RsfS is a bacterial ribosomal silencing factor, a small protein that keeps the two ribosomal subunits from joining. The site considered here combined a largely hydrophobic sheet surface with an adjoining helical stretch and loops offering aromatic rings, acidic side chains and exposed backbone.

Target sequence: MNVEEKAKRCAELAGDYKAEQIVLLNVQGLCSYADYFVICSGRSTRQVQGIADHIEQEMKKHGIRPLGVEGLREGHWVLMDYDDVIVHIFYEPIREIYDLEGLWIDAKTEYLSTVQG

Starting minibinder, 94 residues: MIREVLEEMKEVAEELIEETEDPKKLQALYHAHAILVEAQVKGPGKAIIRHILEHLKKNNLDILLDILVDFIEENKDEEFYKELAEIAKKVLSQ

In silico complex, binder last:
């Protein structure tokens, strides 16, 4: 599975678990430690935890495990490091505070399955 | 060693966030905190340390920048930190 396919798969899996505002950032050439960021939101800390667990379980079926996961216990902001793809799952209010999309404003951005069109 | 410094920087960033009212500087501090969290998860390799240095320099986050630069300089008798010192030198000269 190439890096773009891996990033899109993580985004699709987040959508399967009803993540909102799913964004794929292509940071190749902008970021030296990752190629793609996947950013999405849950409406509750429990949904954030559920999204993260779903991604991890489904990616494991493809033999892909994260190098590290932070924040899962609290569900405020879960970071899943899939090496060249980093997944950020935010409890909705926390996402607006960090504004990671603003940090990577120059990235090519793709929006998936948004209902807030 | 560097993990402990990055953890200290996260704590300092949290304190600075509470003290900062300028919206542009406040946003830069939240972004710095996020990059520091990523470094904690991914591990503090040269690439992410360079990115931290670049962000701190670009946004004039001098308190955090000084903590990291001072630590790198104090430990540069070790090869890994000598290489980081060269990276820091290039970033600071921008």

The binder laid its second helix across the site, from the target's Tyr98 at one end, past Trp77 and Leu79, to Asp81 at the other. Its third helix met the target loop carrying Ser32 and Tyr33. All structures and binding outcomes here came from computation, not experiment. Each variant was made from, and compared with, the best design so far, called the baseline.

The first variant, Q27H/I35W, had a far lower predicted affinity than the starting design. The binder's Gln27 had hydrogen-bonded to the backbone of target Tyr98, while Ile35 had rested against target Leu103. The variant could not be placed reliably on the target, so its contacts offered no explanation, and neither edit could be singled out.

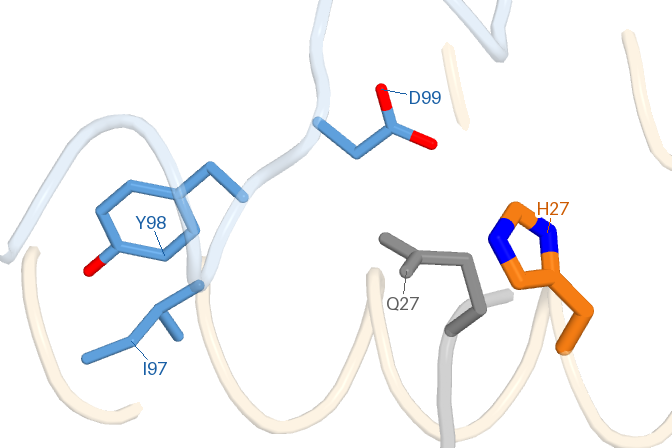
Q27H near target Ile97, Tyr98 and Asp99, with the old side chain gray, the new one orange and target residues blue. Here and below, any dashes link polar atoms that lie close in one sampled model; only those that persist from model to model count as bonds in the text.

H33V/K42L was predicted to destabilize the complex. Val33 still touched target Tyr98 but could not form the histidine's hydrogen bond to it. Lys42 had made a salt bridge with target Asp81 and hydrogen bonds to the target backbone at Tyr33 and Asp83; leucine offered only nonpolar contact with Tyr33, Asp81 and Ile86. Packing alone apparently did not replace these polar interactions.

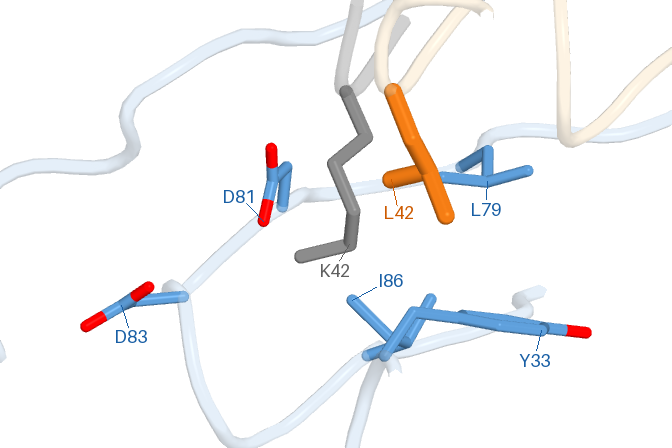
K42L among target Tyr33, Asp81, Asp83 and Ile86.

Predicted affinity was also lower with Y30F/E38D. Phe30 lay against target Ile97 and Tyr98 just as the tyrosine had. Asp38, a methylene shorter than glutamate, gained a hydrogen bond to target Tyr33 but no longer reached Leu79 and Ile86 on the sheet. That lost coverage was a plausible cause, although the edits were not tested apart.

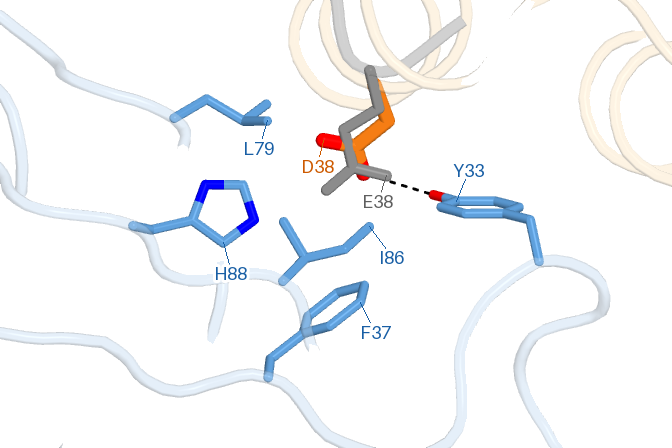
E38D with target Tyr33, Phe37, Leu79, Ile86 and His88.

H33W/I35V was predicted to destabilize the complex greatly. It put a bulky indole in place of the histidine that had bonded to target Tyr98, and trimmed the side chain beside target Leu103. No dependable binding arrangement emerged, leaving it unclear whether crowding, lost contact or both were responsible.

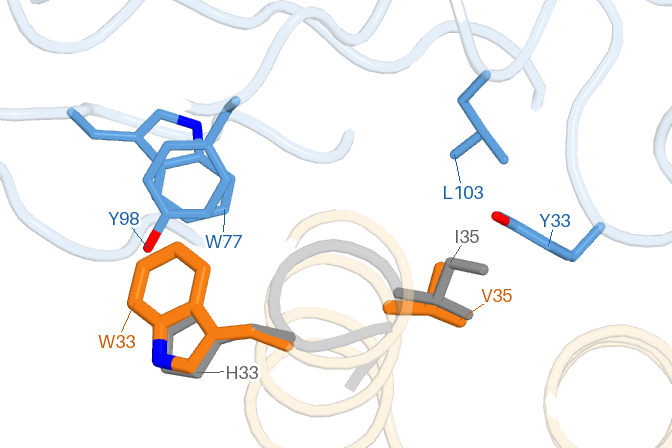
H33W/I35V laid onto the baseline's pose, beside target Tyr33, Trp77, Tyr98 and Leu103.

With H31K/H55L, predicted affinity was much lower. The binder's His31 had hydrogen-bonded to the target backbone at Tyr98 and Asp99 and leaned on Leu103, which His55 only grazed. Position 31 thus had more to lose, but the variant's placement was too uncertain to confirm that reading.

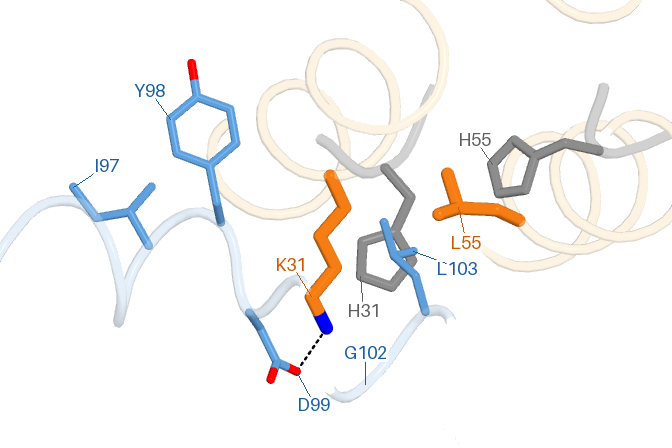
H31K/H55L near target Tyr98, Asp99, Gly102 and Leu103.

Y30I/K42A lowered the predicted affinity, and the binder settled into a different pose. Ile30 had no lasting contact with the target, whereas the tyrosine ring had covered Ile97 and Tyr98. Ala42, incapable of the lysine's salt bridge and side-chain hydrogen bonds, lay against target His76 instead. Loosening both ends of the helix's footprint together may have allowed the shift.

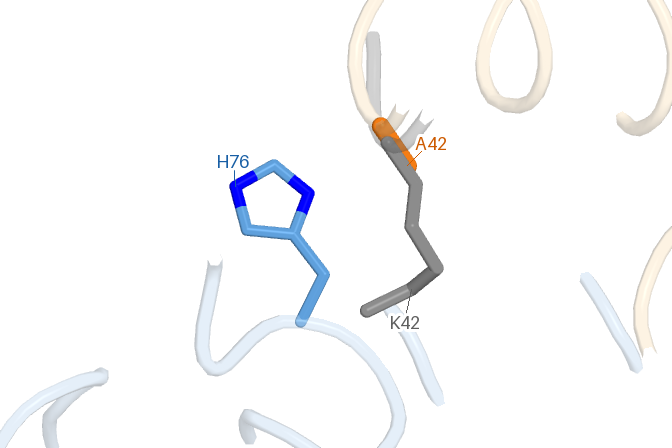
K42A beside target His76, with the baseline binder laid onto the variant's pose.

The single edit H51E gave a far higher predicted affinity. In the binder's third helix, His51 had simply rested against target Tyr33 and Trp104. Glutamate kept those contacts and added hydrogen bonds to both the backbone and the hydroxyl of target Ser32, although binder Ala47 lost its backbone bond to that serine. A carboxylate readily accepts hydrogen bonds from an amide and a neighbouring hydroxyl, which probably explained its fit to this loop. The variant became the baseline.

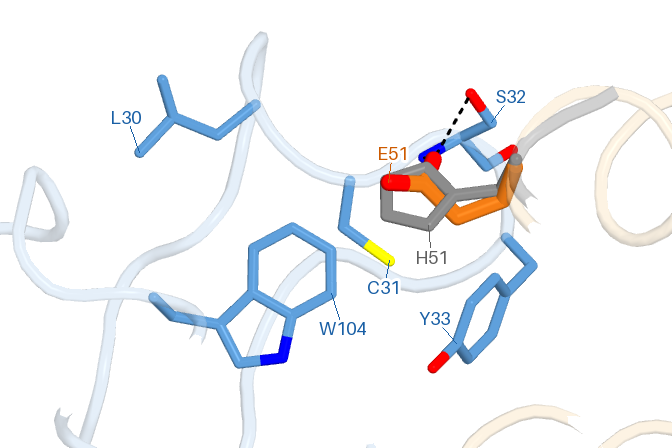
H51E beside target Cys31, Ser32, Tyr33 and Trp104.

I35H/E38M was predicted to stabilize the complex further. Where Ile35 had touched only target Leu103, His35 also met Tyr33 and Trp104, and hydrogen-bonded to Tyr33 through both its side chain and its backbone. Glu38 had lain against target Tyr33, Leu79 and Ile86, its negative charge close to that of Asp81. Neutral, flexible Met38 instead nestled among the target rings of Tyr33, Phe37, His88 and Trp104. The new bonds, the aromatic packing and relief of charge repulsion could each have contributed. Both edits joined H51E in the baseline.

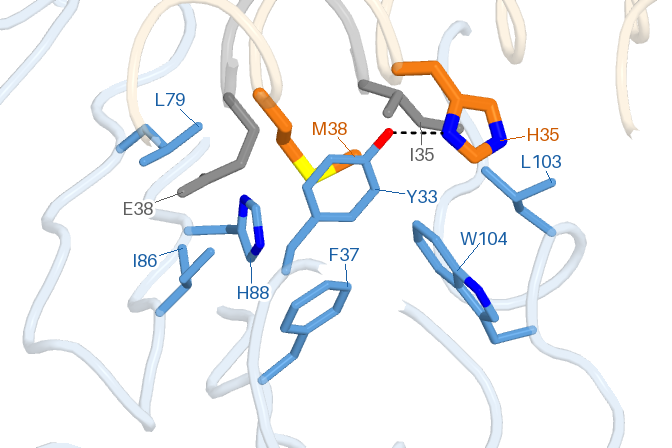
I35H/E38M among target Tyr33, Phe37, His88, Leu103 and Trp104.

K42V/E51D had a much lower predicted affinity than this new baseline. Val42 retained only a contact with target Tyr33, giving up the lysine's salt bridge and hydrogen bonds. Asp51 merely brushed target Ser32 and Tyr33, and the unedited His35 also lost its hold on Tyr33. The grip on the whole loop seemed to have slackened, though the pairing concealed how much each edit mattered.

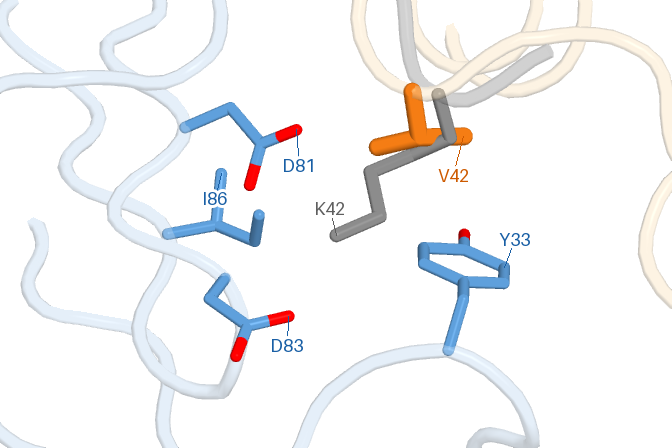
K42V with target Tyr33, Asp81, Asp83 and Ile86.

On its own, E51L was predicted to destabilize the complex severely. Leucine touched target Tyr33, but its hydrocarbon side chain could not reproduce the glutamate's hydrogen bonds to Ser32. The bonds from binder His35 to target Tyr33 disappeared too. This supported the inference that position 51 contributed through polar recognition of the loop, and that it helped hold neighbouring contacts in register.

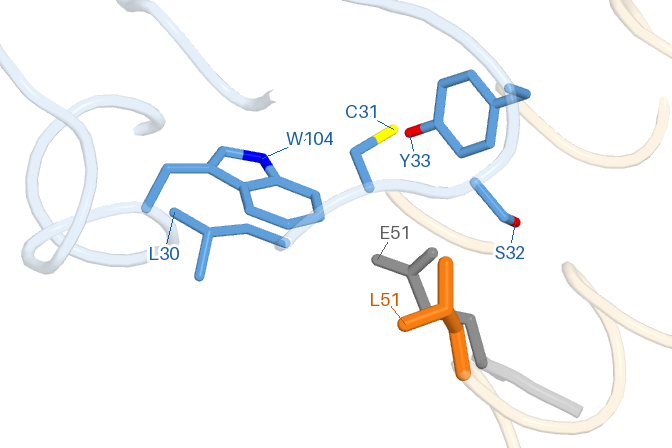
E51L near target Cys31, Ser32, Tyr33 and Trp104.

For K42M/E51G, predicted affinity was again far lower. Methionine preserved the lysine's packing against target Tyr33, Asp81 and Ile86, but none of its polar interactions. Gly51, lacking a side chain, made no persistent contact, and binder His35 once more parted from target Tyr33. Matching the lysine's shape appeared insufficient, at least with the bonds to Ser32 also gone.

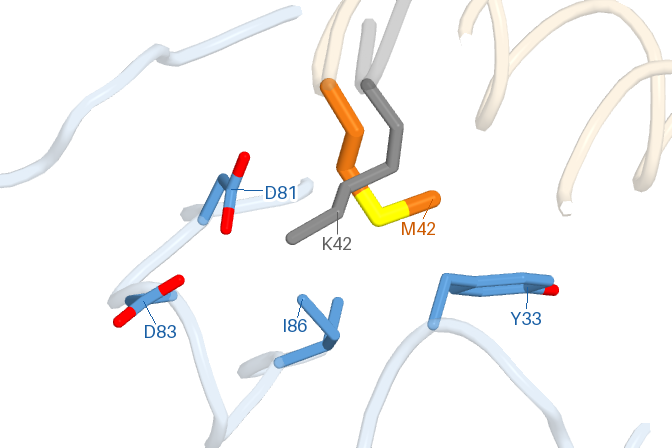
K42M beside target Tyr33, Asp81, Asp83 and Ile86.

A large predicted destabilization followed H31M/H33K. These edits removed the binder histidines that had hydrogen-bonded to the target's Tyr98 side chain and to its backbone at Tyr98 and Asp99. The modelled complex was too uncertain to show what the replacements did. As in the earlier variants that altered either histidine, a second edit prevented a clean assignment.

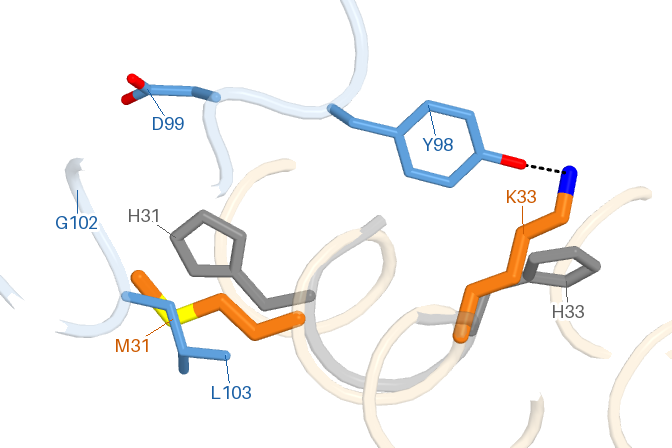
H31M/H33K with target Tyr98, Asp99, Gly102 and Leu103.

V41M/K42Y left the predicted affinity far below the baseline's. Met41 touched the same target residues as valine had, namely Glu70, Leu79 and Asp81. Tyr42 kept a hydrogen bond to the backbone of target Tyr33 but lost the one to Asp83, along with the Asp81 salt bridge, and binder His35 disengaged from Tyr33. The contacts pointed toward the missing lysine without clearing the methionine.

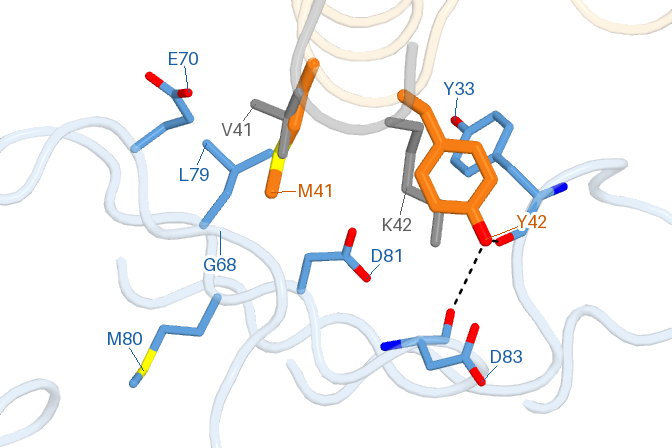
V41M/K42Y among target Tyr33, Glu70, Leu79, Asp81 and Asp83.

H35Y alone was predicted to destabilize the complex markedly. The tyrosine still lay against target Leu103 and Trp104 but made none of the histidine's contacts with target Tyr33. The binder's Ala47, Ile48 and Glu51 also lost contacts with target Ser32 or Cys31. The larger ring probably could not adopt the imidazole's hydrogen-bonding geometry, and may have nudged the loop away.

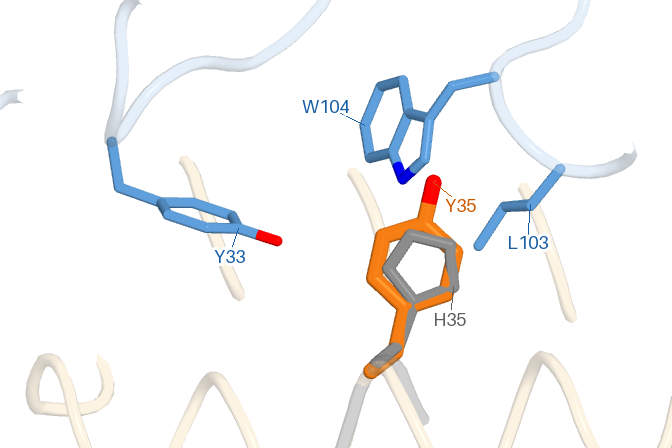
H35Y beside target Tyr33, Leu103 and Trp104.

With V41L/E51D, predicted affinity was higher. Leu41 kept the valine's contacts and extended them to target Gly68 and Ile86, while binder Val37 gained contact with Leu79. Asp51 maintained the hydrogen bonds to the backbone and side chain of target Ser32. Aspartate was therefore long enough to reach the loop, suggesting that its detachment in K42V/E51D had depended on its surroundings, perhaps the absence of Lys42. Fuller coverage of the sheet was a likely source of the gain, but neither edit was isolated. Both entered the baseline.

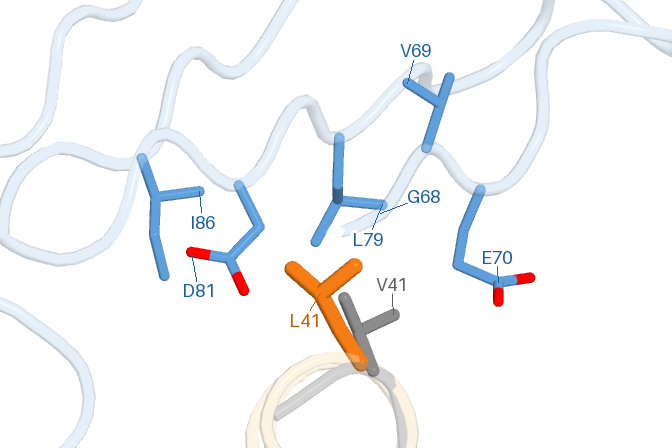
V41L over target Gly68, Glu70, Leu79, Asp81 and Ile86.

A34E made the predicted affinity far lower. The alanine's methyl group had sat against target Trp77 and Tyr98. Glutamate kept the Trp77 contact, traded Tyr98 for Leu100 and hydrogen-bonded to target Tyr33, while binder His35 lost its own bonds to that tyrosine. The new bond seemed to have displaced existing ones, with the probable added cost of burying a charge among hydrophobic side chains.

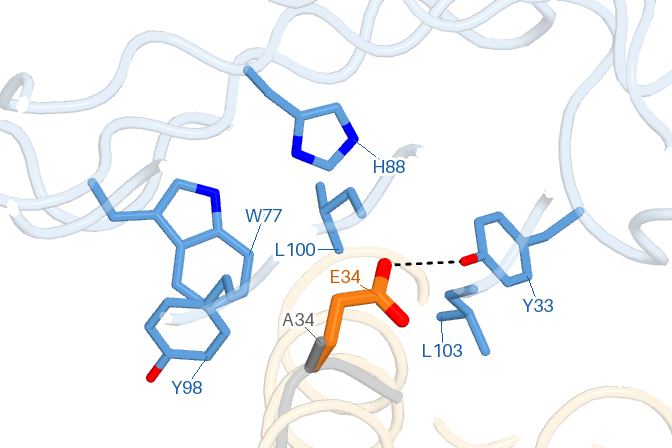
A34E among target Tyr33, Trp77, Tyr98 and Leu100.

The best design overall carried I35H/E38M/V41L/H51D relative to the start. Its interface was modelled with confidence, and its predicted affinity was far higher than that of the starting binder.

Final sequence: MIREVLEEMKEVAEELIEETEDPKKLQALYHAHAHLVMAQLKGPGKAIIRDILEHLKKNNLDILLDILVDFIEENKDEEFYKELAEIAKKVLSQ

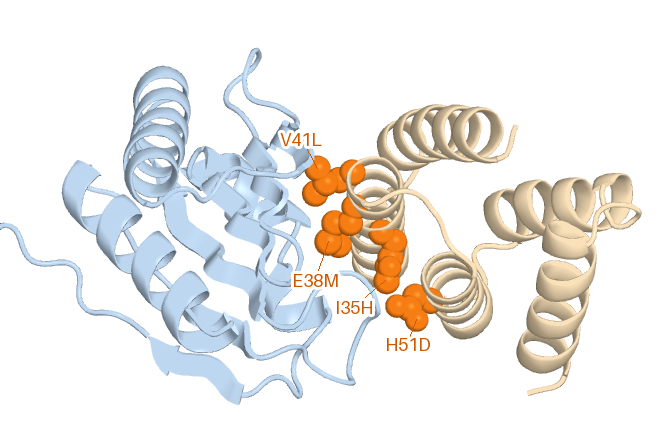
The whole final complex, with the target pale blue, the binder pale orange and the side chains of I35H/E38M/V41L/H51D as orange spheres.

Taken together, the predictions favored a polar grip on the target's Ser32 and Tyr33 loop beside nonpolar coverage of its sheet. The grip came from a carboxylate at binder position 51, either glutamate or, alongside Leu41 and Lys42, aspartate; from histidine at 35; and from lysine at 42, which also paired with target Asp81. These contacts appeared interdependent, since His35 repeatedly lost its bonds when the others were disrupted. Coverage came from a small alanine at 34, valine at 37, methionine among the aromatic rings at 38 and leucine at 41. Around target Tyr98, every baseline retained the hydrogen-bonding Gln27, His31 and His33 and the aromatic Tyr30, although these positions, like 42, were only ever edited in pairs. The predictions argued against glutamate at 34, tyrosine at 35 and leucine at 51 and, less directly, against an acid at 38 or surrendering the polar contacts of His31, His33 and Lys42.